# Fitting a minibinder to a strand of dTDP-4-dehydrorhamnose 3,5-epimerase

An exposed β-strand poses a chemical problem: its backbone offers hydrogen bonds to a partner strand, but that partner must also suit the surrounding mixture of nonpolar, polar and charged side chains. A 72-residue minibinder faced such a site on dTDP-4-dehydrorhamnose 3,5-epimerase.

Target sequence: MHTEALALPGCQLVHLDRFEDARGCFVKTYQRAAFEAAGMEPLEGESFYTVSRQGVLRGMHFQIPPAQHAKLVHCQAGRVLDVFIDLRRGSPHYGQHQAIELSGDTGLALYLPAGIAHGFLTLSEQACMSYQVSSPHSPAHDAGIRWDSFGFDWPIAQPVLSERDQRHPALADFDSPFA

Starting binder sequence: MSYRAEVIKESESRGRRRLKVAIYKGDAEKPISIVILINPGPKDDEALRIYFSSPRQRRAVREAIEEYYRSQ

Modelled complex:
């Protein structure tokens, strides 16, 4: 496993160990020792995945203090456009975002520390997005900002959104609890 | 409205080249977006359409990538 620093401080592009042969591939996703050696927070909370159809957008999600967490984001099948936003008030990059395509064939993942909002748009007919997080889901601390409120020009006019994702505050109206 | 773009970093692993591209509105000092393009060719319109609905942003990015490859 190796990592590459992204423009938002503490965000990493993670190059997963990927082994291919005639049967397909084997991918190591979370390796505690490799995370420790890279100076990334151990992700000992929980693991889960979503399956989404084309045009589904999920985001922009995070957990607020004291239940904030870091996450490893991996597209294990399909293709998505992944976008993440710096919500840390002490950051010179507050409110700025980065975007990257993630797919099942690249072995690329994102490490996002606490204070980074995350979301994705499903580009393929179906995509499976896997998550490993440093602390478990806490419904009382689950929060978001609205997908269309931070200046990213998504390549879709009307994404399919949950009701919850439609109701998040705009970035401009969000009083961030992250330092 | 004018856009400009700049390739700010290149990386490569497992035969996959990545370009980090910053996009600016007019003469702004801070980028409005940073995108990470995987294996972009100088004329790879499909990769750009995944990231940008704006034709003006796509043009700025394509020009930056073309210039970057030409300077290699």
């Amino acid at each position: 496993m190796h990592t590459e620093a992204l423009a938002l401080p503490g965000c990493q592009l993670v190059h997963l160990d990927r082994f291919e042969d005639a049967r397909g591939c084997f991918v190591k996703t979370y390796q505690r020792a490799a995370f420790e050696a890279a100076g990334m927070e151990p992700l000992e909370g929980e693991s889960f995945y979503t399956v989404s159809r084309q045009g589904v957008l999920r985001g922009m999600h995070f957990q607020i203090p004291p239940a904030q967490h870091a996450k490893l984001v991996h597209c294990q099948a399909g293709r998505v456009l992944d976008v993440f936003i710096d919500l840390r008030r002490g950051s010179p990059h507050y409110g700025q975002h980065q975007a990257i395509e993630l797919s099942g064939d690249t072995g690329l993942a994102l490490y996002l520390p606490a204070g980074i909002a995350h979301g994705f748009l499903t580009l393929s007919e179906q995509a499976c997005m896997s998550y490993q997080v440093s602390s478990p889901h806490s419904p009382a601390h689950d929060a978001g900002i609205r997908w269309d409120s931070f200046g990213f020009d998504w390549p879709i006019a009307q994404p399919v959104l949950s009701e919850r994702d439609q109701r998040h505050p705009a970035l401009a109206d969000f009083d961030s609890p992250f330092a | 409205m004018s856009y400009r773009a700049e390739v700010i970093k290149e990386s490569e692993s497992r035969g996959r080249r990545r370009l980090k591209v910053a996009i600016y509105k007019g003469d702004a000092e801070k980028p409005i977006s940073i995108v990470i393009l995987i294996n972009p060719g100088p004329k790879d319109d499909e990769a750009l359409r995944i990231y940008f609905s704006s034709p003006r942003q796509r043009r700025a990015v394509r020009e930056a990538i073309e210039e970057y490859y030409r300077s290699q």

Nothing was measured in a laboratory; all structures and effects were computed predictions.

The binder's third strand paired with the target backbone at Ala99, while its other strands, loops and helices met the surface nearby. Each variant carried one binder mutation and was compared with the reference, the best design up to that point.

## The third strand and the first helix

The mutation Ile32 to Lys changed a third-strand residue that only grazed target His97. Predicted binding was much stronger, and this variant became the reference. Lys32 formed a salt bridge with target Asp153 and a hydrogen bond to the backbone of Gly151. Binder Ser53 lost its bond to Asp153, while binder Ile36 and Ile38 gained packing. Lysine's long, positive side chain probably suited this acidic loop in a way isoleucine could not.

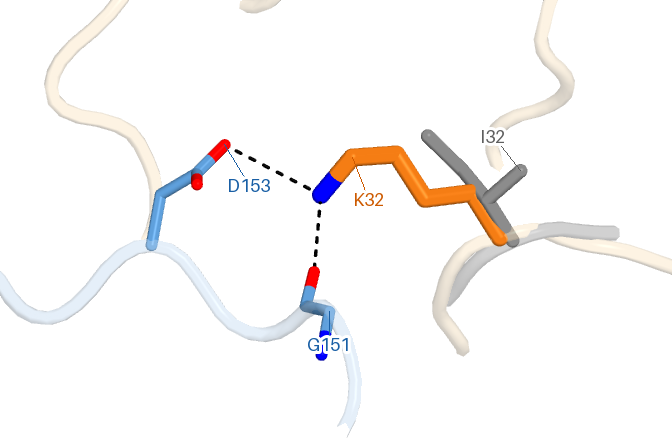
Ile32 to Lys beside target Gly151 and Asp153, with the old side chain in gray, the new one in orange and target residues in blue. Dashes in these pictures mark polar contacts in a single prediction; the discussion ignores those that don't recur across predictions.

In the first helix, Ile50 to Trp replaced a side chain resting against target Leu81 and Leu123. The predicted effect was strongly negative. No reliable binding arrangement emerged, so contacts could not explain the result, although the indole may have been too bulky.

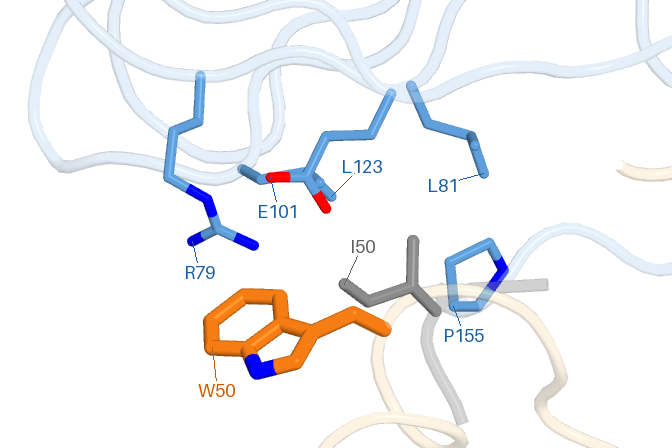
Ile50 to Trp, with target Arg79, Leu81, Glu101, Leu123 and Pro155.

Lys32 to Leu exchanged the residue bonded to target Gly151 and Asp153 for a nonpolar one. This variant was predicted to bind worse, and lysine stayed. Leucine only brushed target His97 and Gly151, while binder Ser53 regained its bond to Asp153. With both isoleucine and leucine behind lysine, the charged amino group seemed to be what mattered.

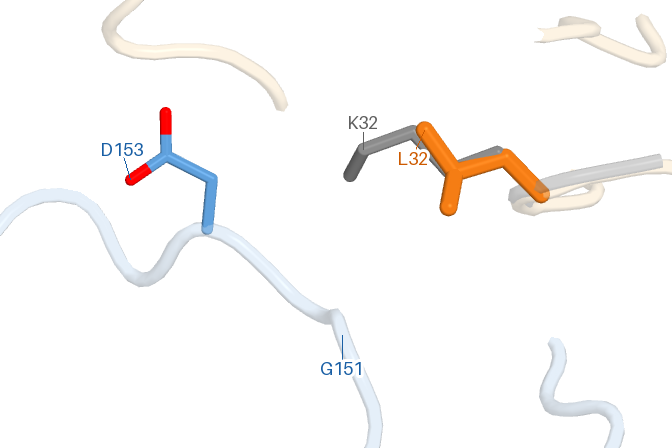
Lys32 to Leu, with target Gly151 and Asp153.

## The hairpin loop and the second helix

Arg14 to Thr altered the loop between the binder's first two strands, where arginine had hydrogen-bonded to the backbone of target Leu16 and formed a salt bridge with Asp17. The mutation was predicted to be neutral and was not kept. Threonine made no lasting contact, suggesting that the arginine's bonds added little, as is common where water competes for polar groups.

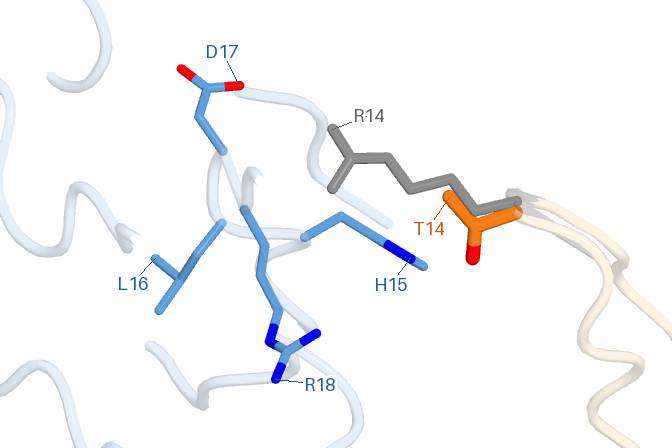
Arg14 to Thr, with the target's His15, Leu16, Asp17 and Arg18.

In the second helix, Gln57 to Tyr replaced a hydrogen-bond partner of target Asp153. Predicted binding was much weaker. The ring lay against Asp153, and the salt bridge from binder Lys32 disappeared, as did binder Arg14's salt bridge and Ile36's contact with target Leu6. The ring may have crowded the aspartate and deprived it of polar partners.

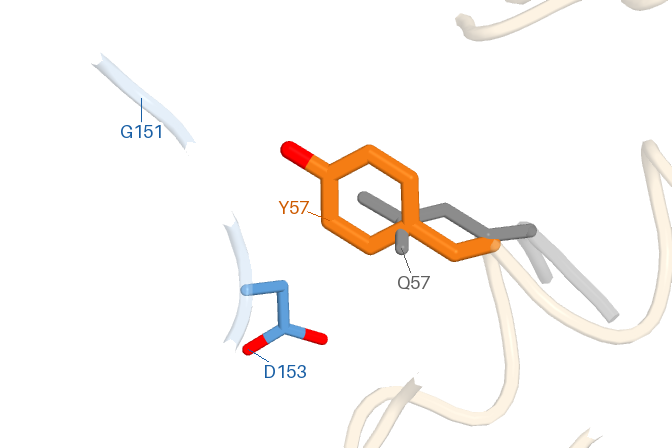
Gln57 to Tyr, with target Gly151 and Asp153.

## Along the target's pairing strand

Ile34 to Glu changed a third-strand residue that lay against target Gln98 and paired with Ala99 through its backbone. It was predicted to be highly deleterious. The backbone bond survived, and glutamate even hydrogen-bonded to Gln98. That bond probably could not repay the loss of nonpolar packing and the cost of drawing a charge out of water.

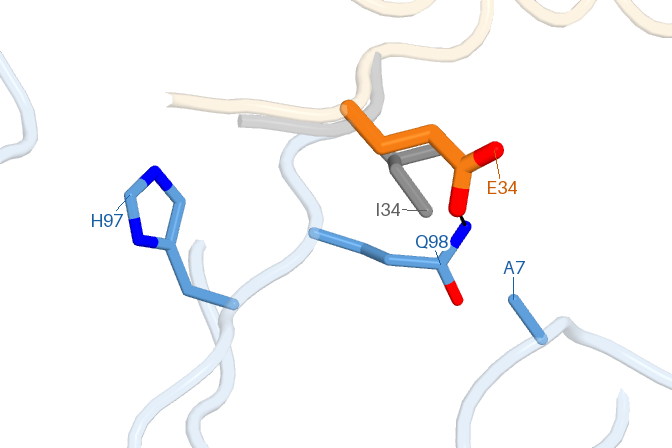
Ile34 to Glu, with target Ala7, His97 and Gln98.

Tyr51 to Trp enlarged a first-helix ring that contacted target Leu81, Ala99 and Ile100 and hydrogen-bonded to the backbone of Glu101. The variant was predicted to bind far worse. Tryptophan touched the same residues without making the hydrogen bond, and binder Ile36 lost contact with target Leu6. The larger ring may have fitted poorly beside the paired strands.

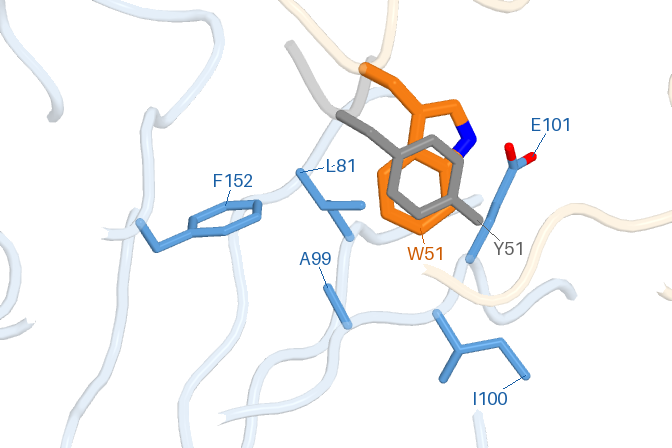
Tyr51 to Trp, with target Leu81, Ala99, Ile100, Glu101 and Phe152.

Ser33 to Gln lengthened a third-strand side chain that sat against target His97 and hydrogen-bonded to it. The predicted effect was large and negative. The complex could not be modelled with confidence, so a lack of room for glutamine was only a possible explanation.

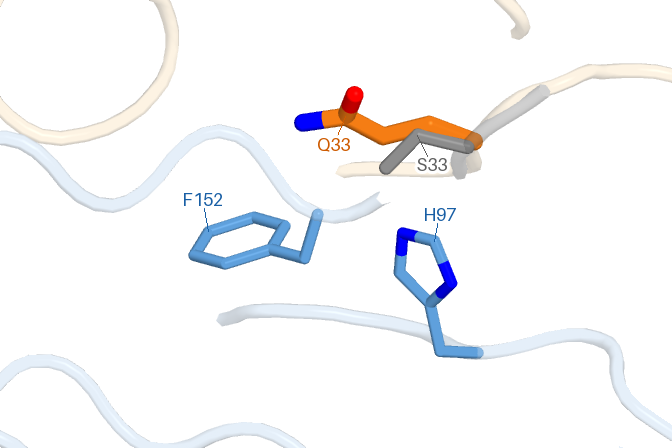
Ser33 to Gln, with target His97 and Phe152.

## The second and third strands

On the second strand, Lys20 to Asn replaced a salt-bridge partner of target Glu4. The mutation was predicted to be beneficial and joined Lys32 in the reference. Asparagine made only slight contact with target Gln98. Binder Lys9 gained a hydrogen bond to the backbone of target Ala5, while binder Ile36 lost contact with Leu6. The contacts gave no clear cause, though removing a positive charge near binder Lys9 and Arg18 may have eased repulsion.

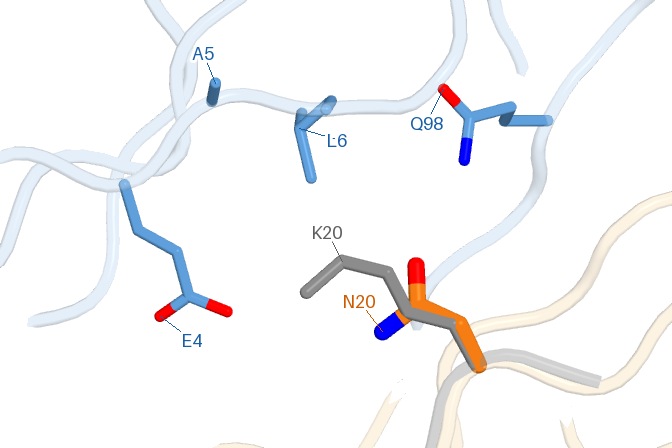
Lys20 to Asn, with target Glu4, Ala5, Leu6 and Gln98.

Ile34 to Phe put a ring where isoleucine had met target Gln98 and Ala99. Predicted binding was weaker. Phenylalanine kept those contacts, reached target Ala7, Leu8 and His93, and added a backbone bond to His97, but binder Lys32 and Arg14 lost their salt bridges. Making room for the ring probably shifted the binder at a cost elsewhere.

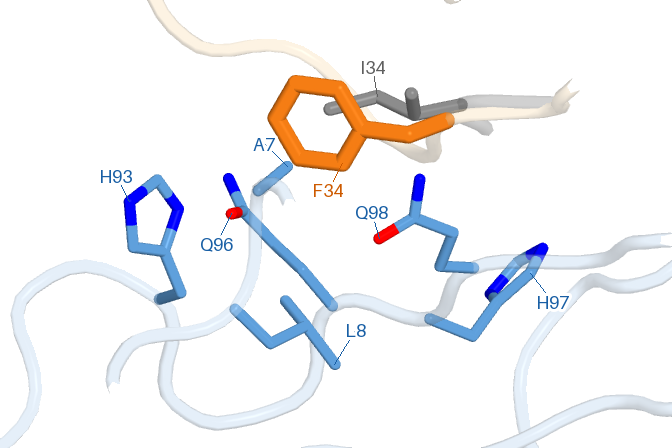
Ile34 to Phe, with target Ala7, Leu8, His93, Gln96, His97 and Gln98.

Val35 to Ile added a carbon to a third-strand residue that scarcely reached target Ala99. It was predicted to be harmless but offered no gain, so valine stayed. Isoleucine's contact was equally faint, suggesting that this side chain contributed little to the interface.

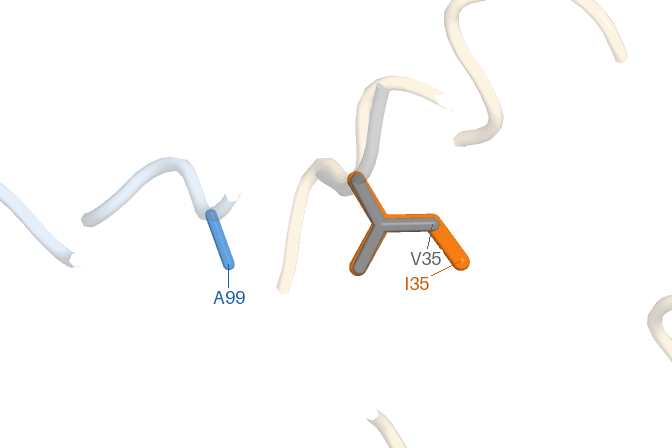
Val35 to Ile, with target Ala99.

Ile34 to Tyr placed a phenol at the position contacting target Gln98 and Ala99. This was predicted to be harmful. Like phenylalanine, tyrosine reached target Ala7 and Leu8 and paired with His97, while the same binder salt bridges vanished. Taken with the glutamate result, this pointed to a preference for a compact, nonpolar side chain.

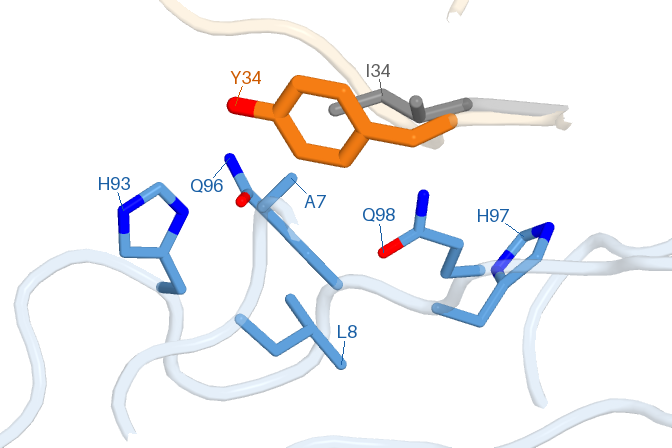
Ile34 to Tyr, with target Ala7, Leu8, His93, Gln96, His97 and Gln98.

Ser33 to Trp swapped the hydrogen-bond partner of target His97 for an aromatic residue. The variant was predicted to bind much worse. Tryptophan leaned on target His97 and Phe152 without the serine's hydrogen bond, and among other rearrangements binder Lys32 lost its bond to Gly151. Both replacements at position 33 suggested that a small hydroxyl side chain fitted better.

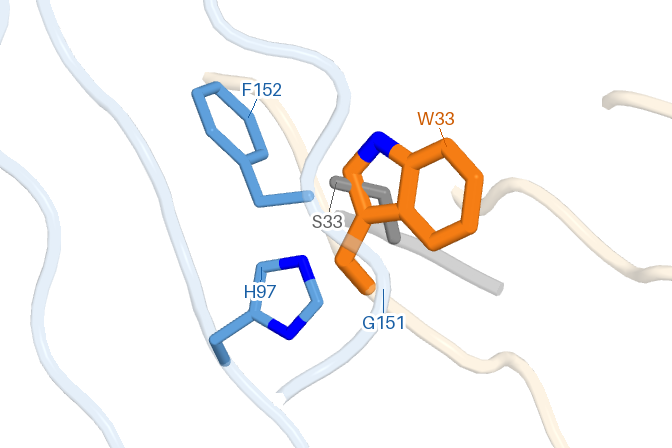
Ser33 to Trp, with target His97, Gly151 and Phe152.

## The aromatic contact of the first helix

Tyr51 to Phe removed the hydroxyl that bonded to the backbone of target Glu101. Predicted binding was essentially unchanged, and tyrosine stayed. Phenylalanine still rested on target Leu81, Ala99 and Ile100. The hydrogen bond thus appeared dispensable, making size or shape the likelier cause of tryptophan's penalty here.

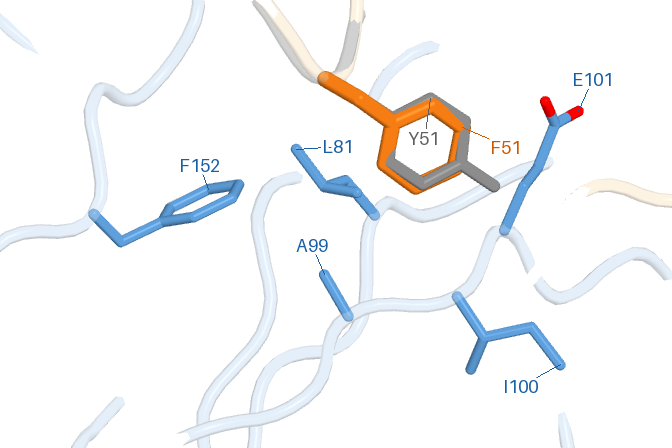
Tyr51 to Phe, with target Leu81, Ala99, Ile100, Glu101 and Phe152.

## The second strand and the following loop

Asn20 to Glu put a longer, acidic side chain where asparagine had skimmed target Gln98. The predicted effect was positive, and the variant became the reference. Glutamate lay against target Leu6 and hydrogen-bonded to Gln98 and the backbone of Ala7. Binder Lys9 and Arg16 gained packing on target Leu6 and Leu108, respectively. Binder Ser13 switched from target His15 to His2, and binder Lys9 and Arg14 lost bonds to the target backbone. Glutamate probably combined the reach that asparagine lacked with an ability to accept hydrogen bonds that lysine lacked.

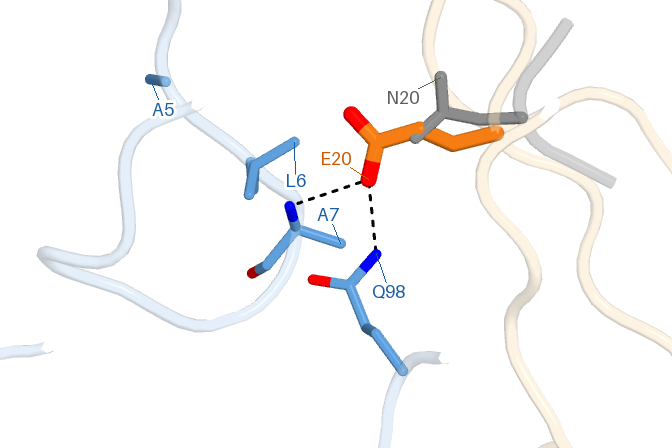
Asn20 to Glu, with target Ala5, Leu6, Ala7 and Gln98.

In the loop before the third strand, Pro31 to Leu changed a residue resting on target Gln96. It was predicted to be deleterious. Leucine still touched Gln96, but binder Lys9, Ser13 and Arg16 lost their newly gained contacts, while Lys9 and Arg14 recovered their bonds to the target backbone. The local contact did not explain the result; proline's rigidity may have helped position the sheet.

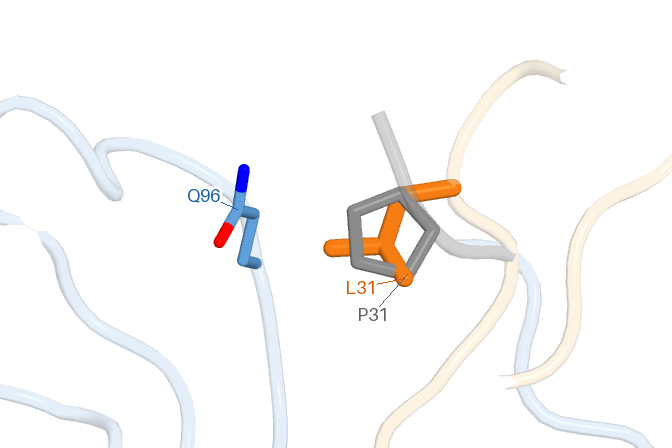
Pro31 to Leu, with target Gln96.

## The whole interface

The best design differed from the start by Lys20 to Glu and Ile32 to Lys. Its interface was modelled with confidence, and it was predicted to bind far better than the starting design.

Its sequence: MSYRAEVIKESESRGRRRLEVAIYKGDAEKPKSIVILINPGPKDDEALRIYFSSPRQRRAVREAIEEYYRSQ

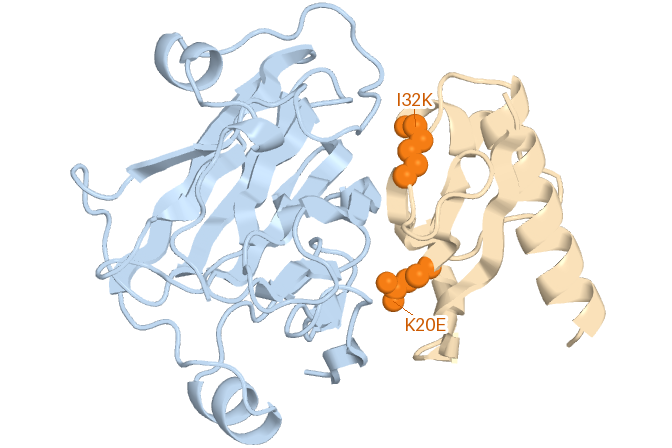
The final complex, with the target in pale blue, the binder in pale orange and side chains that differ from the start as orange spheres.

The predictions favored a binder strand paired with target Ala99 through positions 34 and 36, with a compact nonpolar residue at 34; the isoleucine at 36 was never varied. Around this pairing they favored lysine at 32 for the target's Asp153 loop, glutamate at 20 for target Ala7 and Gln98, a small serine at 33 and proline at 31. In the helices, they preferred isoleucine at 50 and tyrosine or phenylalanine at 51 against nonpolar target residues, and glutamine at 57 beside Asp153. Binder positions 14 and 35 tolerated the replacements tried. The choices to avoid, by these predictions, were tryptophan at 50 or 51, larger side chains at 33, a ring or negative charge at 34, tyrosine at 57 and an aliphatic residue at 32, even where such a mutation added contacts.